# Nanobody edits against a viral metagenome terminase

The nanobody covered two helices and the loop between them on a terminase from a viral metagenome. This surface mixed hydrophobic side chains with charged glutamates and arginines. All structures and binding effects described here were computed, and none was measured.

Target sequence: MNLFILSLIHREIAEYMMDKHISKIILEAVQMLCSARRILEPGDTAGNLPLYKLAHKNHPVTIWCRKSKANFIWVLRLVEHMHIEWKYRYGHPEQKIHKSYLMALYLCRHIPRDDKFIKTGLTPFALAMPDKYKTDDPVESYRNYYMSEEKQKIATWKKKRGKPEWYNLHIK

Starting nanobody: EVQLVESGGGVVQPGGSLRLSCVASRINVANSVLAWYRQTPGNQRDWLATIYIFPSNRYADSVKGRFTVSRDNAKNTVYLQMNSLRPEDTALYYCRDVLDKYWGQGTLVTVSS

A model of the two together, with the target as the first chain:
Amino acid sequence: MNLFILSLIHREIAEYMMDKHISKIILEAVQMLCSARRILEPGDTAGNLPLYKLAHKNHPVTIWCRKSKANFIWVLRLVEHMHIEWKYRYGHPEQKIHKSYLMALYLCRHIPRDDKFIKTGLTPFALAMPDKYKTDDPVESYRNYYMSEEKQKIATWKKKRGKPEWYNLHIK
Amino acid sequence: EVQLVESGGGVVQPGGSLRLSCVASRINVANSVLAWYRQTPGNQRDWLATIYIFPSNRYADSVKGRFTVSRDNAKNTVYLQMNSLRPEDTALYYCRDVLDKYWGQGTLVTVSS
């Protein structure tokens, strides 16, 4: 469960993401958004909204997602870019919509009210990785984690995507 | 129910321009993904363009560089600006909310000498 903040530019995050993550992270991000919506406005979830079940409510990124409206919208923006990349990476026609992206579109019409968030602006990103990958820069931290031995075992980029220029098998 | 009403079709000469409108009700175009399609008799609807919420517009290769999507949030309207029109652009044009599975009546564009 993670968002892998590989850049501050949403399009770049999606383009850098390895093939096995591009569809899976859409689902996980939307699970975080649904959990945020349920926690922030619980009265609205009583059978009227077909939201995903509450999941991972104490995960650092899930907490970050519900901390501010700007964080919530930042994740929605990422999901949209990942959905566009998913179509490209897997050769899907434009009419094909990822099921989790349909939920994200629904959430765009049901963003929690401003007064339900404890913050209003973008807050520092949560770091959800082992301490050995963490630095003062969240993008650097997530890139370090993405280059871990475990992640390298599944690292592929289809179509005209290549290995990101920062992606190295060994840290100097 | 979501309702989308297409308008602005008409007859235009090759090389001409036309702007189609898609007026929405019961949804807000500012937080919706809408797409334009066209159809000729006996054929499936062809995707032309998508306007995304966090503006990352997409175009079919056949219209890229000639067609532009935009929105006016105050009028709750999405536009398709069509330039350098060709006879093969003659079709019935539809807009659609990607959450909705229904099709409207469309607006007819005819490009002829």
């Amino acid at each position: 469960m993670n968002l892998f903040i590989l850049s501050l530019i949403h399009r770049e995050i999606a383009e850098y993401m390895m093939d096995k993550h591009i569809s899976k992270i859409i689902l996980e991000a939307v699970q975080m958004l649904c959990s945020a919506r349920r926690i922030l406005e619980p009265g609205d979830t009583a059978g009227n909204l077909p939201l995903y079940k509450l999941a991972h409510k104490n995960h650092p990124v899930t907490i970050w997602c519900r901390k501010s409206k700007a964080n919530f919208i930042w994740v929605l923006r990422l999901v949209e870019h990942m959905h566009i990349e998913w179509k490209y990476r897997y050769g899907h026609p434009e009419q094909k919509i990822h099921k989790s992206y349909l939920m994200a579109l629904y959430l765009c019409r049901h963003i929690p009210r401003d007064d339900k968030f404890i913050k209003t602006g973008l807050t520092p990103f949560a770091l959800a990785m082992p301490d050995k990958y963490k630095t003062d820069d969240p993008v650097e931290s997530y890139r370090n984690y993405y280059m871990s031995e475990e992640k390298q075992k599944i690292a592929t980029w289809k179509k005209k995507r290549g290995k990101p220029e920062w992606y190295n098998l060994h840290i100097k | 129910e979501v309702q989308l009403v297409e308008s602005g079709g008409g007859v235009v000469q090759p090389g001409g321009s036309l702007r189609l409108s898609c007026v929405a009700s019961r949804i807000n175009v500012a937080n919706s993904v809408l797409a334009w399609y066209r159809q000729t008799p006996g054929n499936q609807r062809d995707w032309l363009a998508t306007i995304y919420i966090f503006p990352s517009n997409r175009y079919a290769d056949s219209v890229k560089g000639r067609f532009t999507v935009s929105r006016d949030n105050a009028k709750n309207t999405v536009y398709l600006q069509m330039n350098s029109l060709r006879p093969e652009d003659t079709a019935l044009y539809y807009c659609r909310d990607v959450l909705d599975k229904y099709w409207g009546q469309g607006t007819l564009v005819t490009v002829s000498s």

Residues are numbered sequentially along each chain, without an antibody numbering scheme. In the starting model, the binder's CDR2 lay across the target helix bearing Glu80, while CDR1 and CDR3 met the helix bearing Leu105 and Arg109. Framework residues touched the target's loop at Glu94 and Gln95. Each variant was built on and compared with the template, meaning the best design so far, which at first was the starting nanobody.

1. The first variant had proline in place of Ile53, a CDR2 residue that rested against target Cys108 and hydrogen-bonded through its backbone to target Glu80. The edit was predicted to weaken binding greatly and was dropped. Proline touched the target's Leu105 and Cys108, but the bond to Glu80 was gone, as was the one from binder Thr50 to target Glu94. Proline has no backbone NH to donate and restricts the shape of a loop, which this CDR2, already holding Pro55, may have been unable to accommodate.

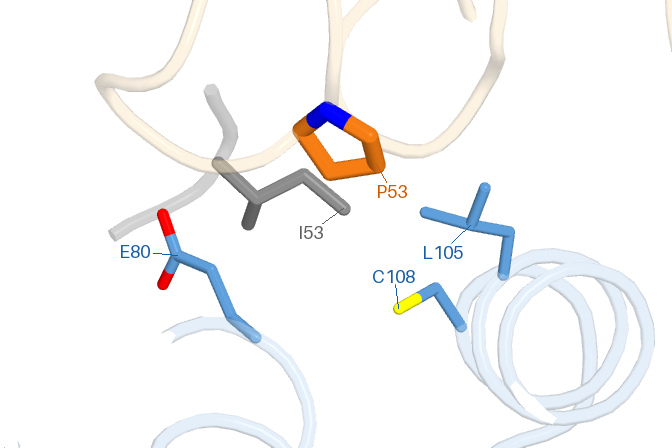
Proline in place of Ile53 near target Glu80, Leu105 and Cys108, with the old side chain gray, the new one orange and the target's residues blue. Here and below, any dashes link polar atoms that lie close in one sampled model; the discussion ignores those that don't recur across predictions.

2. Asparagine went in place of Ser56, which only grazed the target's His81 and Ile84 from CDR2. Predicted binding was about the same, and the template stood. The longer side chain settled more closely against both residues, while binder Tyr37 parted from target Gln95. The added contact apparently brought little net benefit.

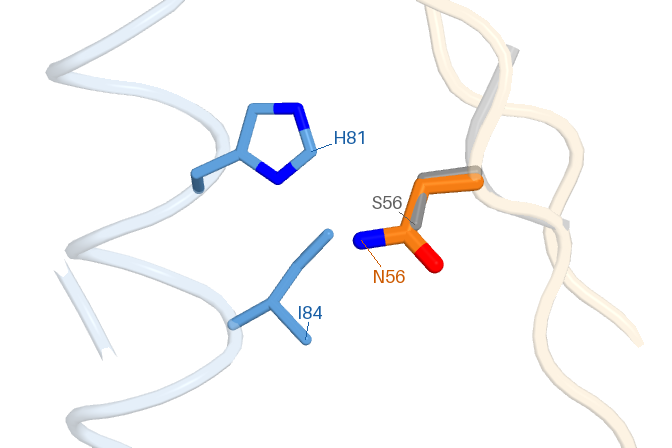
Asparagine in place of Ser56, beside target His81 and Ile84.

3. Two edits came together: valine in place of Ile27, which leaned on target Arg109 from CDR1, and serine in place of Tyr52 in CDR2. The tyrosine had lain against the target's Glu80, Ile84 and Tyr101 and hydrogen-bonded to its Glu94. The pair was predicted to weaken binding sharply, and neither edit was kept. Valine scarcely reached Arg109. Serine formed a hydrogen bond to Glu80 but replaced none of the ring's packing, and binder Ile53 lost its backbone bond to that glutamate. Removal of the ring was a plausible cause, although the edits were not separated.

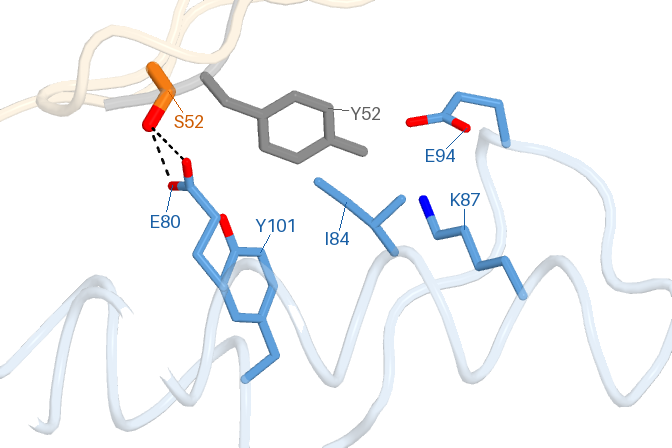
Serine in place of Tyr52, with target Glu80, Ile84, Lys87, Glu94 and Tyr101.

4. In CDR3, aspartate was put in place of Leu99, which sat against the target's Leu102 and Leu105. This was predicted to weaken binding, so leucine stayed. Aspartate still met Leu102 but left Leu105, and target Arg109 lost both its hydrogen bond with binder Ser32 and its salt bridge with binder Asp97. A carboxylate is costly to bury beside leucines, and it may also have unsettled the polar contacts nearby.

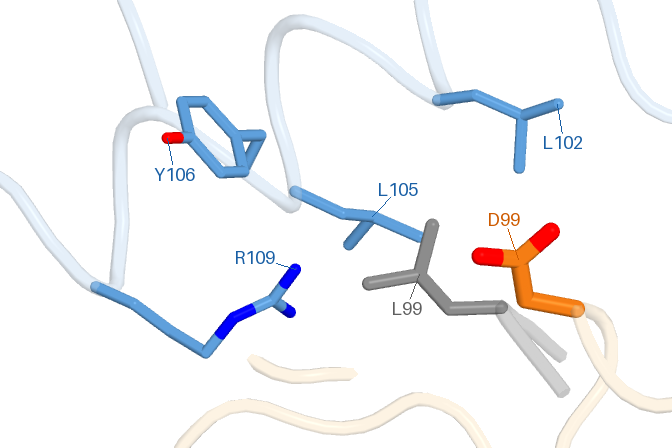
Aspartate in place of Leu99, with target Leu102, Leu105, Tyr106 and Arg109.

5. This variant carried aspartate in place of Ile53, the residue touching target Cys108 and bonded by its backbone to target Glu80. Binding was predicted to weaken severely, and the edit was discarded. The complex could not be modelled reliably, so no new contacts could be read. One possible reason was that a negative charge had replaced a hydrophobic group close to the acidic Glu80.

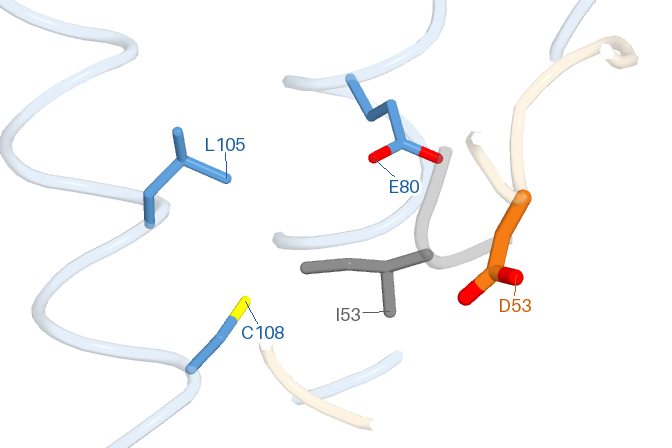
Aspartate in place of Ile53, with the variant laid onto the earlier design's pose near target Glu80, Leu105 and Cys108.

6. Isoleucine was tried in place of Leu99, the CDR3 partner of target Leu102 and Leu105. It left predicted binding essentially unchanged and was not adopted. Isoleucine held on to both leucines and also reached target Tyr106, while binder Val98 met target Ile97. Set beside variant 4, this suggested that hydrophobic character mattered more here than the branching of the side chain.

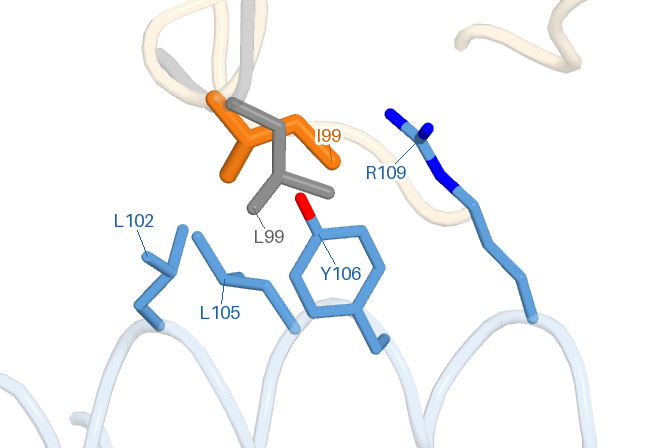
Isoleucine in place of Leu99, with target Leu102, Leu105, Tyr106 and Arg109.

7. Asparagine in place of Tyr52 removed the side chain that contacted the target's Glu80, Ile84 and Tyr101 and bonded to its Glu94. This single edit was predicted to weaken binding greatly, and tyrosine was retained. No dependable placement of the binder emerged. Asparagine can form hydrogen bonds, but it probably lacked the reach and broad surface needed to span both helices and the loop.

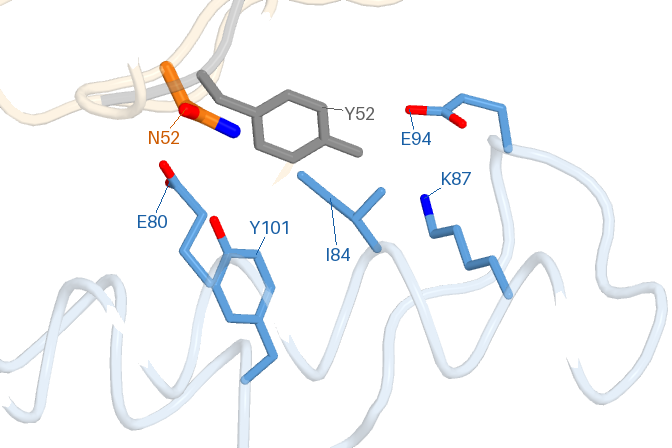
Asparagine in place of Tyr52, with the variant laid onto the earlier design's pose among target Glu80, Ile84, Lys87, Glu94 and Tyr101.

8. Phenylalanine was placed at two sites, in place of Val33 in CDR1 and in place of Val98 in CDR3. Val33 had pressed against target Leu105, whereas Val98 had only brushed target Leu102 and Leu105. Together the edits were predicted to weaken binding by a wide margin, and both were dropped. Phe33 kept Leu105 and reached the target's Ile97 and Tyr101, but Phe98 found no consistent partner. These contacts did not explain so large a loss. Crowding by either ring was a possibility.

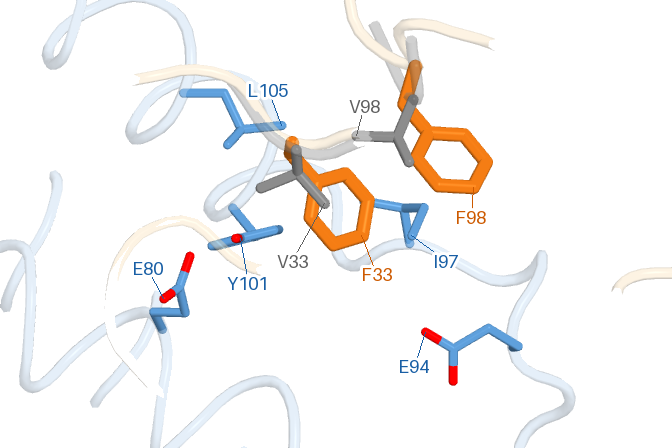
Phenylalanine in place of both Val33 and Val98, with target Glu80, Glu94, Ile97, Tyr101 and Leu105.

9. Valine in place of Ser32 was combined with tyrosine in place of Phe54. The CDR1 serine had hydrogen-bonded to target Arg109. The CDR2 phenylalanine had nestled among the target's Ile73, Leu76, Arg77 and Glu80, with a backbone bond to the last. The variant was predicted to weaken binding and was set aside. Tyrosine preserved the contacts of phenylalanine, while valine lost the hydrogen bond and hardly touched Arg109. That lost bond was the visible change, though a cost from placing a hydroxyl in a partly hydrophobic site could not be excluded.

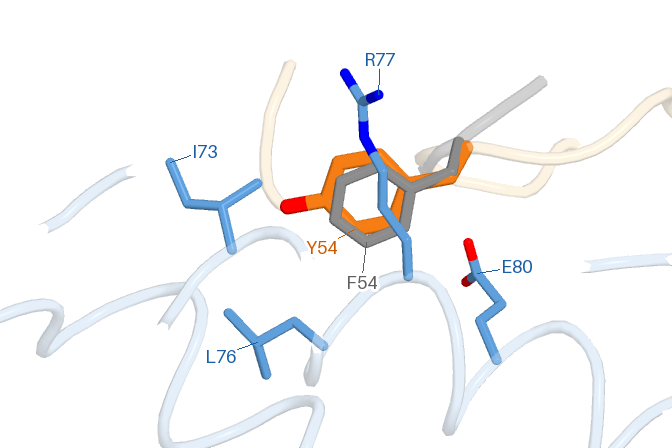
Tyrosine in place of Phe54, among target Ile73, Leu76, Arg77 and Glu80.

10. The next variant had valine in place of Tyr52 and aspartate in place of Leu99. On the target, the tyrosine had engaged Glu80, Ile84, Glu94 and Tyr101, and the leucine had covered Leu102 and Leu105. A large weakening of binding was predicted, leaving the template as it was. The modelled pose was too uncertain to yield contacts. Since Asp99 alone had done less harm in variant 4, losing the tyrosine probably added to the damage.

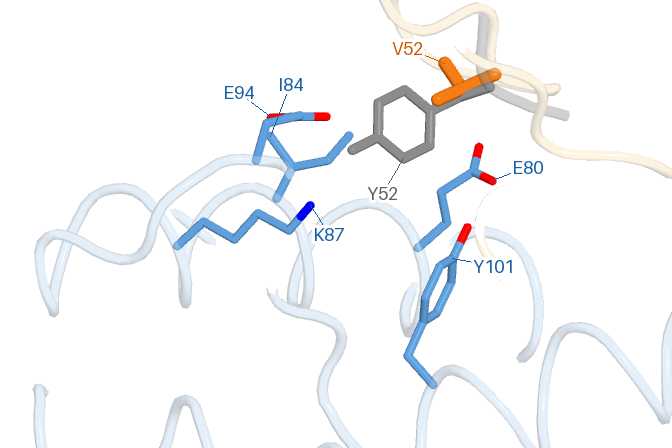
Valine in place of Tyr52, with the variant laid onto the earlier design's pose among target Glu80, Ile84, Lys87, Glu94 and Tyr101.

11. Leucine went in place of Ile27, next to target Arg109, and arginine in place of Phe54, whose ring met the target's Ile73, Leu76, Arg77 and Glu80. These edits were predicted to weaken binding greatly and were not carried forward. Leucine made only glancing contact with Arg109. The new arginine kept the backbone bond to Glu80 and lay along target Arg77 and His81, but it left Ile73 and Leu76. Lost hydrophobic packing and a positive charge beside Arg77 may both have contributed, with the share of Leu27 unknown.

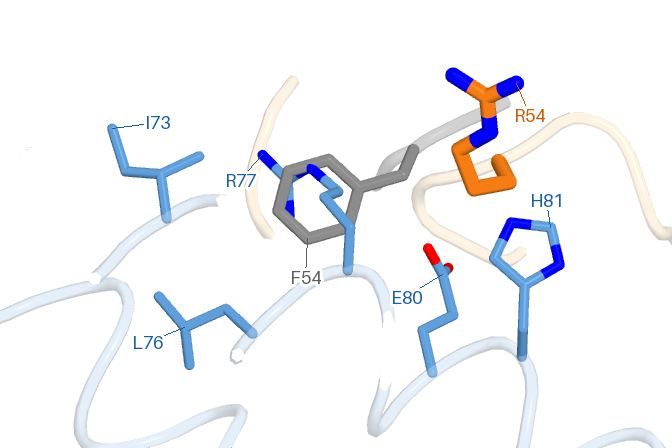
Arginine in place of Phe54, with target Ile73, Leu76, Arg77, Glu80 and His81.

12. Leucine was substituted in place of Ile53, which had side-chain contact with target Cys108 and a backbone bond to target Glu80. No appreciable change in binding was predicted, and the template kept isoleucine. Leucine reproduced both interactions, so the site appeared to accept either isomer.

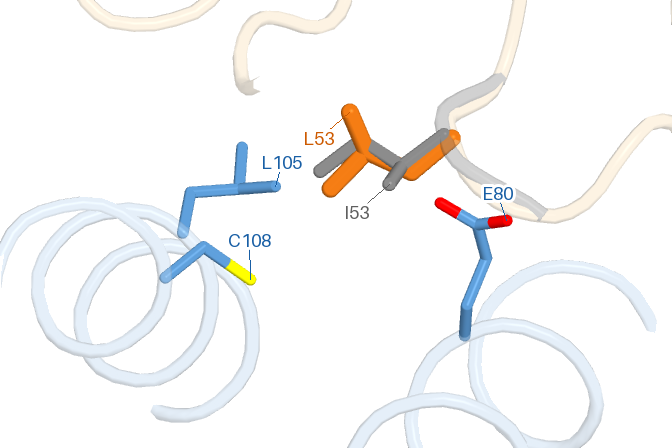
Leucine in place of Ile53, near target Glu80, Leu105 and Cys108.

13. Glycine was put in place of Pro55, a CDR2 residue with no lasting contact with the target. The edit was predicted to strengthen binding, and this variant became the template. Gly55 formed a backbone hydrogen bond to target Glu80, joining those from binder residues 53 and 54. The contact between binder Tyr37 and target Gln95 lapsed. Glycine supplies the NH that proline lacks, and its flexibility probably helped the loop close around the carboxylate.

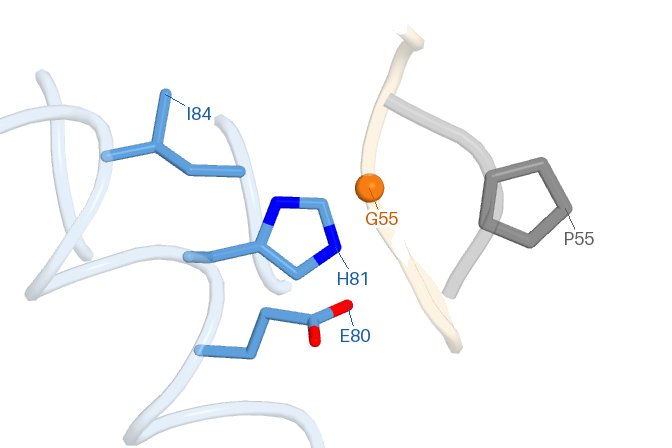
Glycine in place of Pro55, with the old binder laid onto the new pose near target Glu80, His81 and Ile84.

14. On the Gly55 template, leucine was tried in place of Phe54, which still lay among the target's Ile73, Leu76, Arg77 and Glu80. Binding was predicted to weaken sharply, so phenylalanine remained. Leucine kept Leu76, Arg77 and the backbone bond, but no longer packed against Ile73 or Glu80. Binder Leu99 also drew away from target Leu102. Hydrophobicity alone seemed insufficient at position 54, where the length and flat face of the ring probably filled the site better.

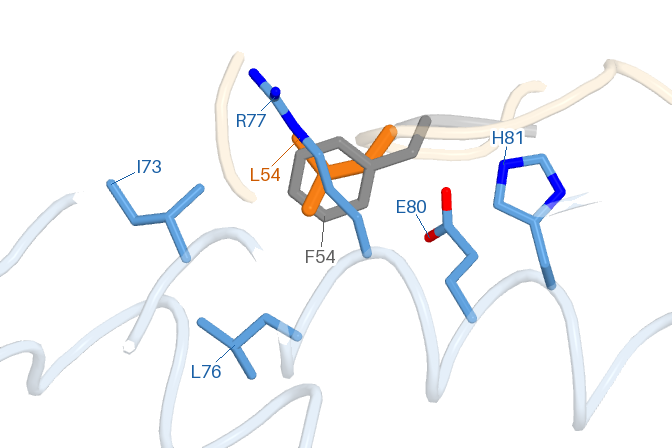
Leucine in place of Phe54, with target Ile73, Leu76, Arg77, Glu80 and His81.

15. Asparagine in place of Ser56 came up again, now beside Gly55, where the serine made only faint contact with target Ile84. Predicted binding stayed about level, and the edit was not taken up. Asparagine lay against Ile84 and hydrogen-bonded to the target's Glu80 and His81. These bonds may have done little more than replace bonds to water.

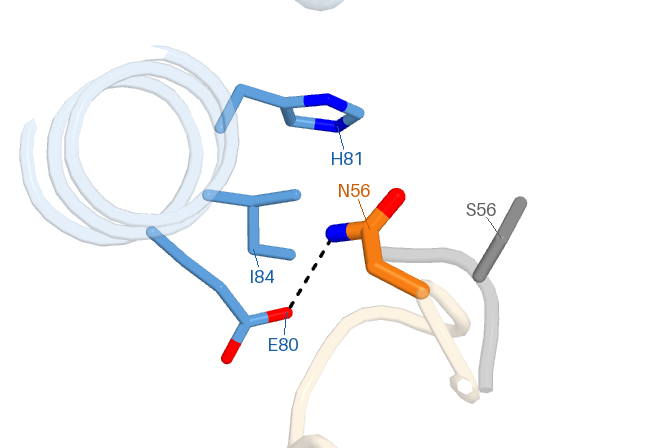
Asparagine in place of Ser56, with target Glu80, His81 and Ile84.

16. Isoleucine in place of Val33, which touched target Leu105, was paired with aspartate in place of Gly55, whose backbone bonded to target Glu80. The combination was predicted to weaken binding and was dropped. Ile33 added contact with target Tyr101, but Asp55 lost the backbone bond. Although binder Ser56 gained bonds to target Glu80 and His81, binder Asn31 lost its bond to the backbone of target Cys108, and binder Ser32 and Asp97 lost their polar links to target Arg109. Repulsion between Asp55 and Glu80, or displacement by the larger Ile33, could have been responsible.

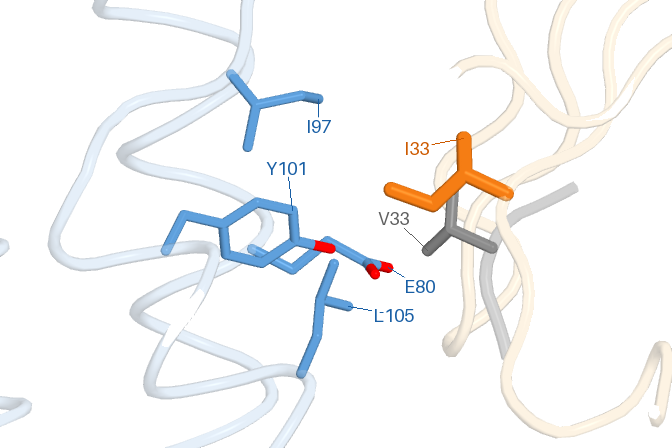
Isoleucine in place of Val33, with target Glu80, Ile97, Tyr101 and Leu105.

17. This variant had alanine in place of Val33 and proline in place of Ile53. The valine had rested on target Leu105, and the isoleucine had touched target Cys108 while bonding through its backbone to target Glu80. The pair was predicted to strengthen binding and entered the template. Ala33 kept Leu105, and Pro53 covered both Leu105 and Cys108. Position 53 gave up its bond to Glu80, but the backbone of binder Ser56 gained one. Binder Tyr52 reached target His83, although it and Thr50 lost their bonds to target Glu94. Given the contrast with variant 1, proline seemed to depend on its neighbours: Gly55 may have loosened the loop, or Ala33 may have made room beside Leu105. No variant separated these possibilities.

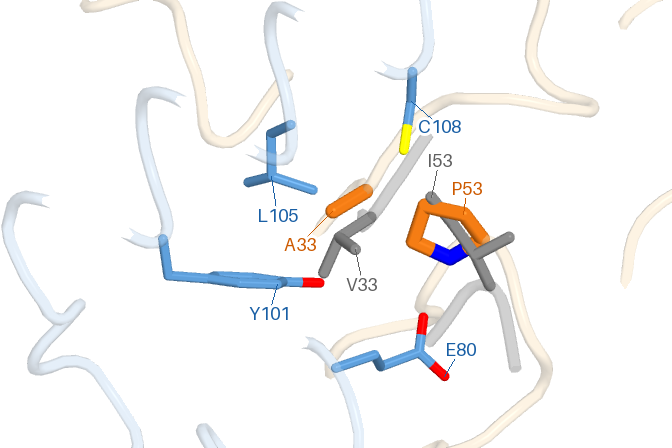
Proline in place of Ile53 and alanine in place of Val33, with target Glu80, Tyr101, Leu105 and Cys108.

Variant 17 was the best design overall and was predicted to bind more strongly than the starting nanobody. It carried alanine in place of Val33, proline in place of Ile53 and glycine in place of Pro55, and its interface was modelled with confidence.

Final nanobody: EVQLVESGGGVVQPGGSLRLSCVASRINVANSALAWYRQTPGNQRDWLATIYPFGSNRYADSVKGRFTVSRDNAKNTVYLQMNSLRPEDTALYYCRDVLDKYWGQGTLVTVSS

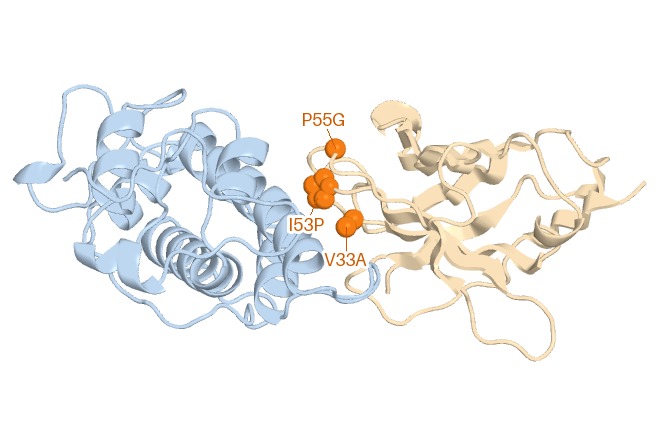
The whole final complex, with the target pale blue, the binder pale orange and the side chains that differ from the start shown as orange spheres.

Against this target, the predictions favored a CDR2 with aromatic anchors and a backbone able to wrap around target Glu80. Binder Tyr52 spanned the helices at target Ile84 and Tyr101, and binder Phe54 filled the site formed by target Ile73, Leu76 and Arg77. Every variant that replaced either fared worse. In the final model the backbones of binder residues 54 to 56 bonded to Glu80, and glycine at 55 was the only edit predicted to help on its own. Position 53 suited a nonpolar side chain against target Cys108, either isoleucine or leucine, or proline when accompanied by Ala33 and Gly55.

On the other helix, the predictions favored leucine or isoleucine at binder position 99 over target Leu102 and Leu105. They also leaned toward a small residue at 33, though that position was never edited alone. The best designs kept binder Ile27, Ser32 and Asp97 around target Arg109. The changes to avoid, by these predictions, were aspartate at 53 or 99, smaller side chains at 52 or 54, and proline at 53 in the otherwise unedited nanobody. Paired edits cast more tentative doubt on arginine at 54, aspartate at 55 and bulky rings at 33 and 98.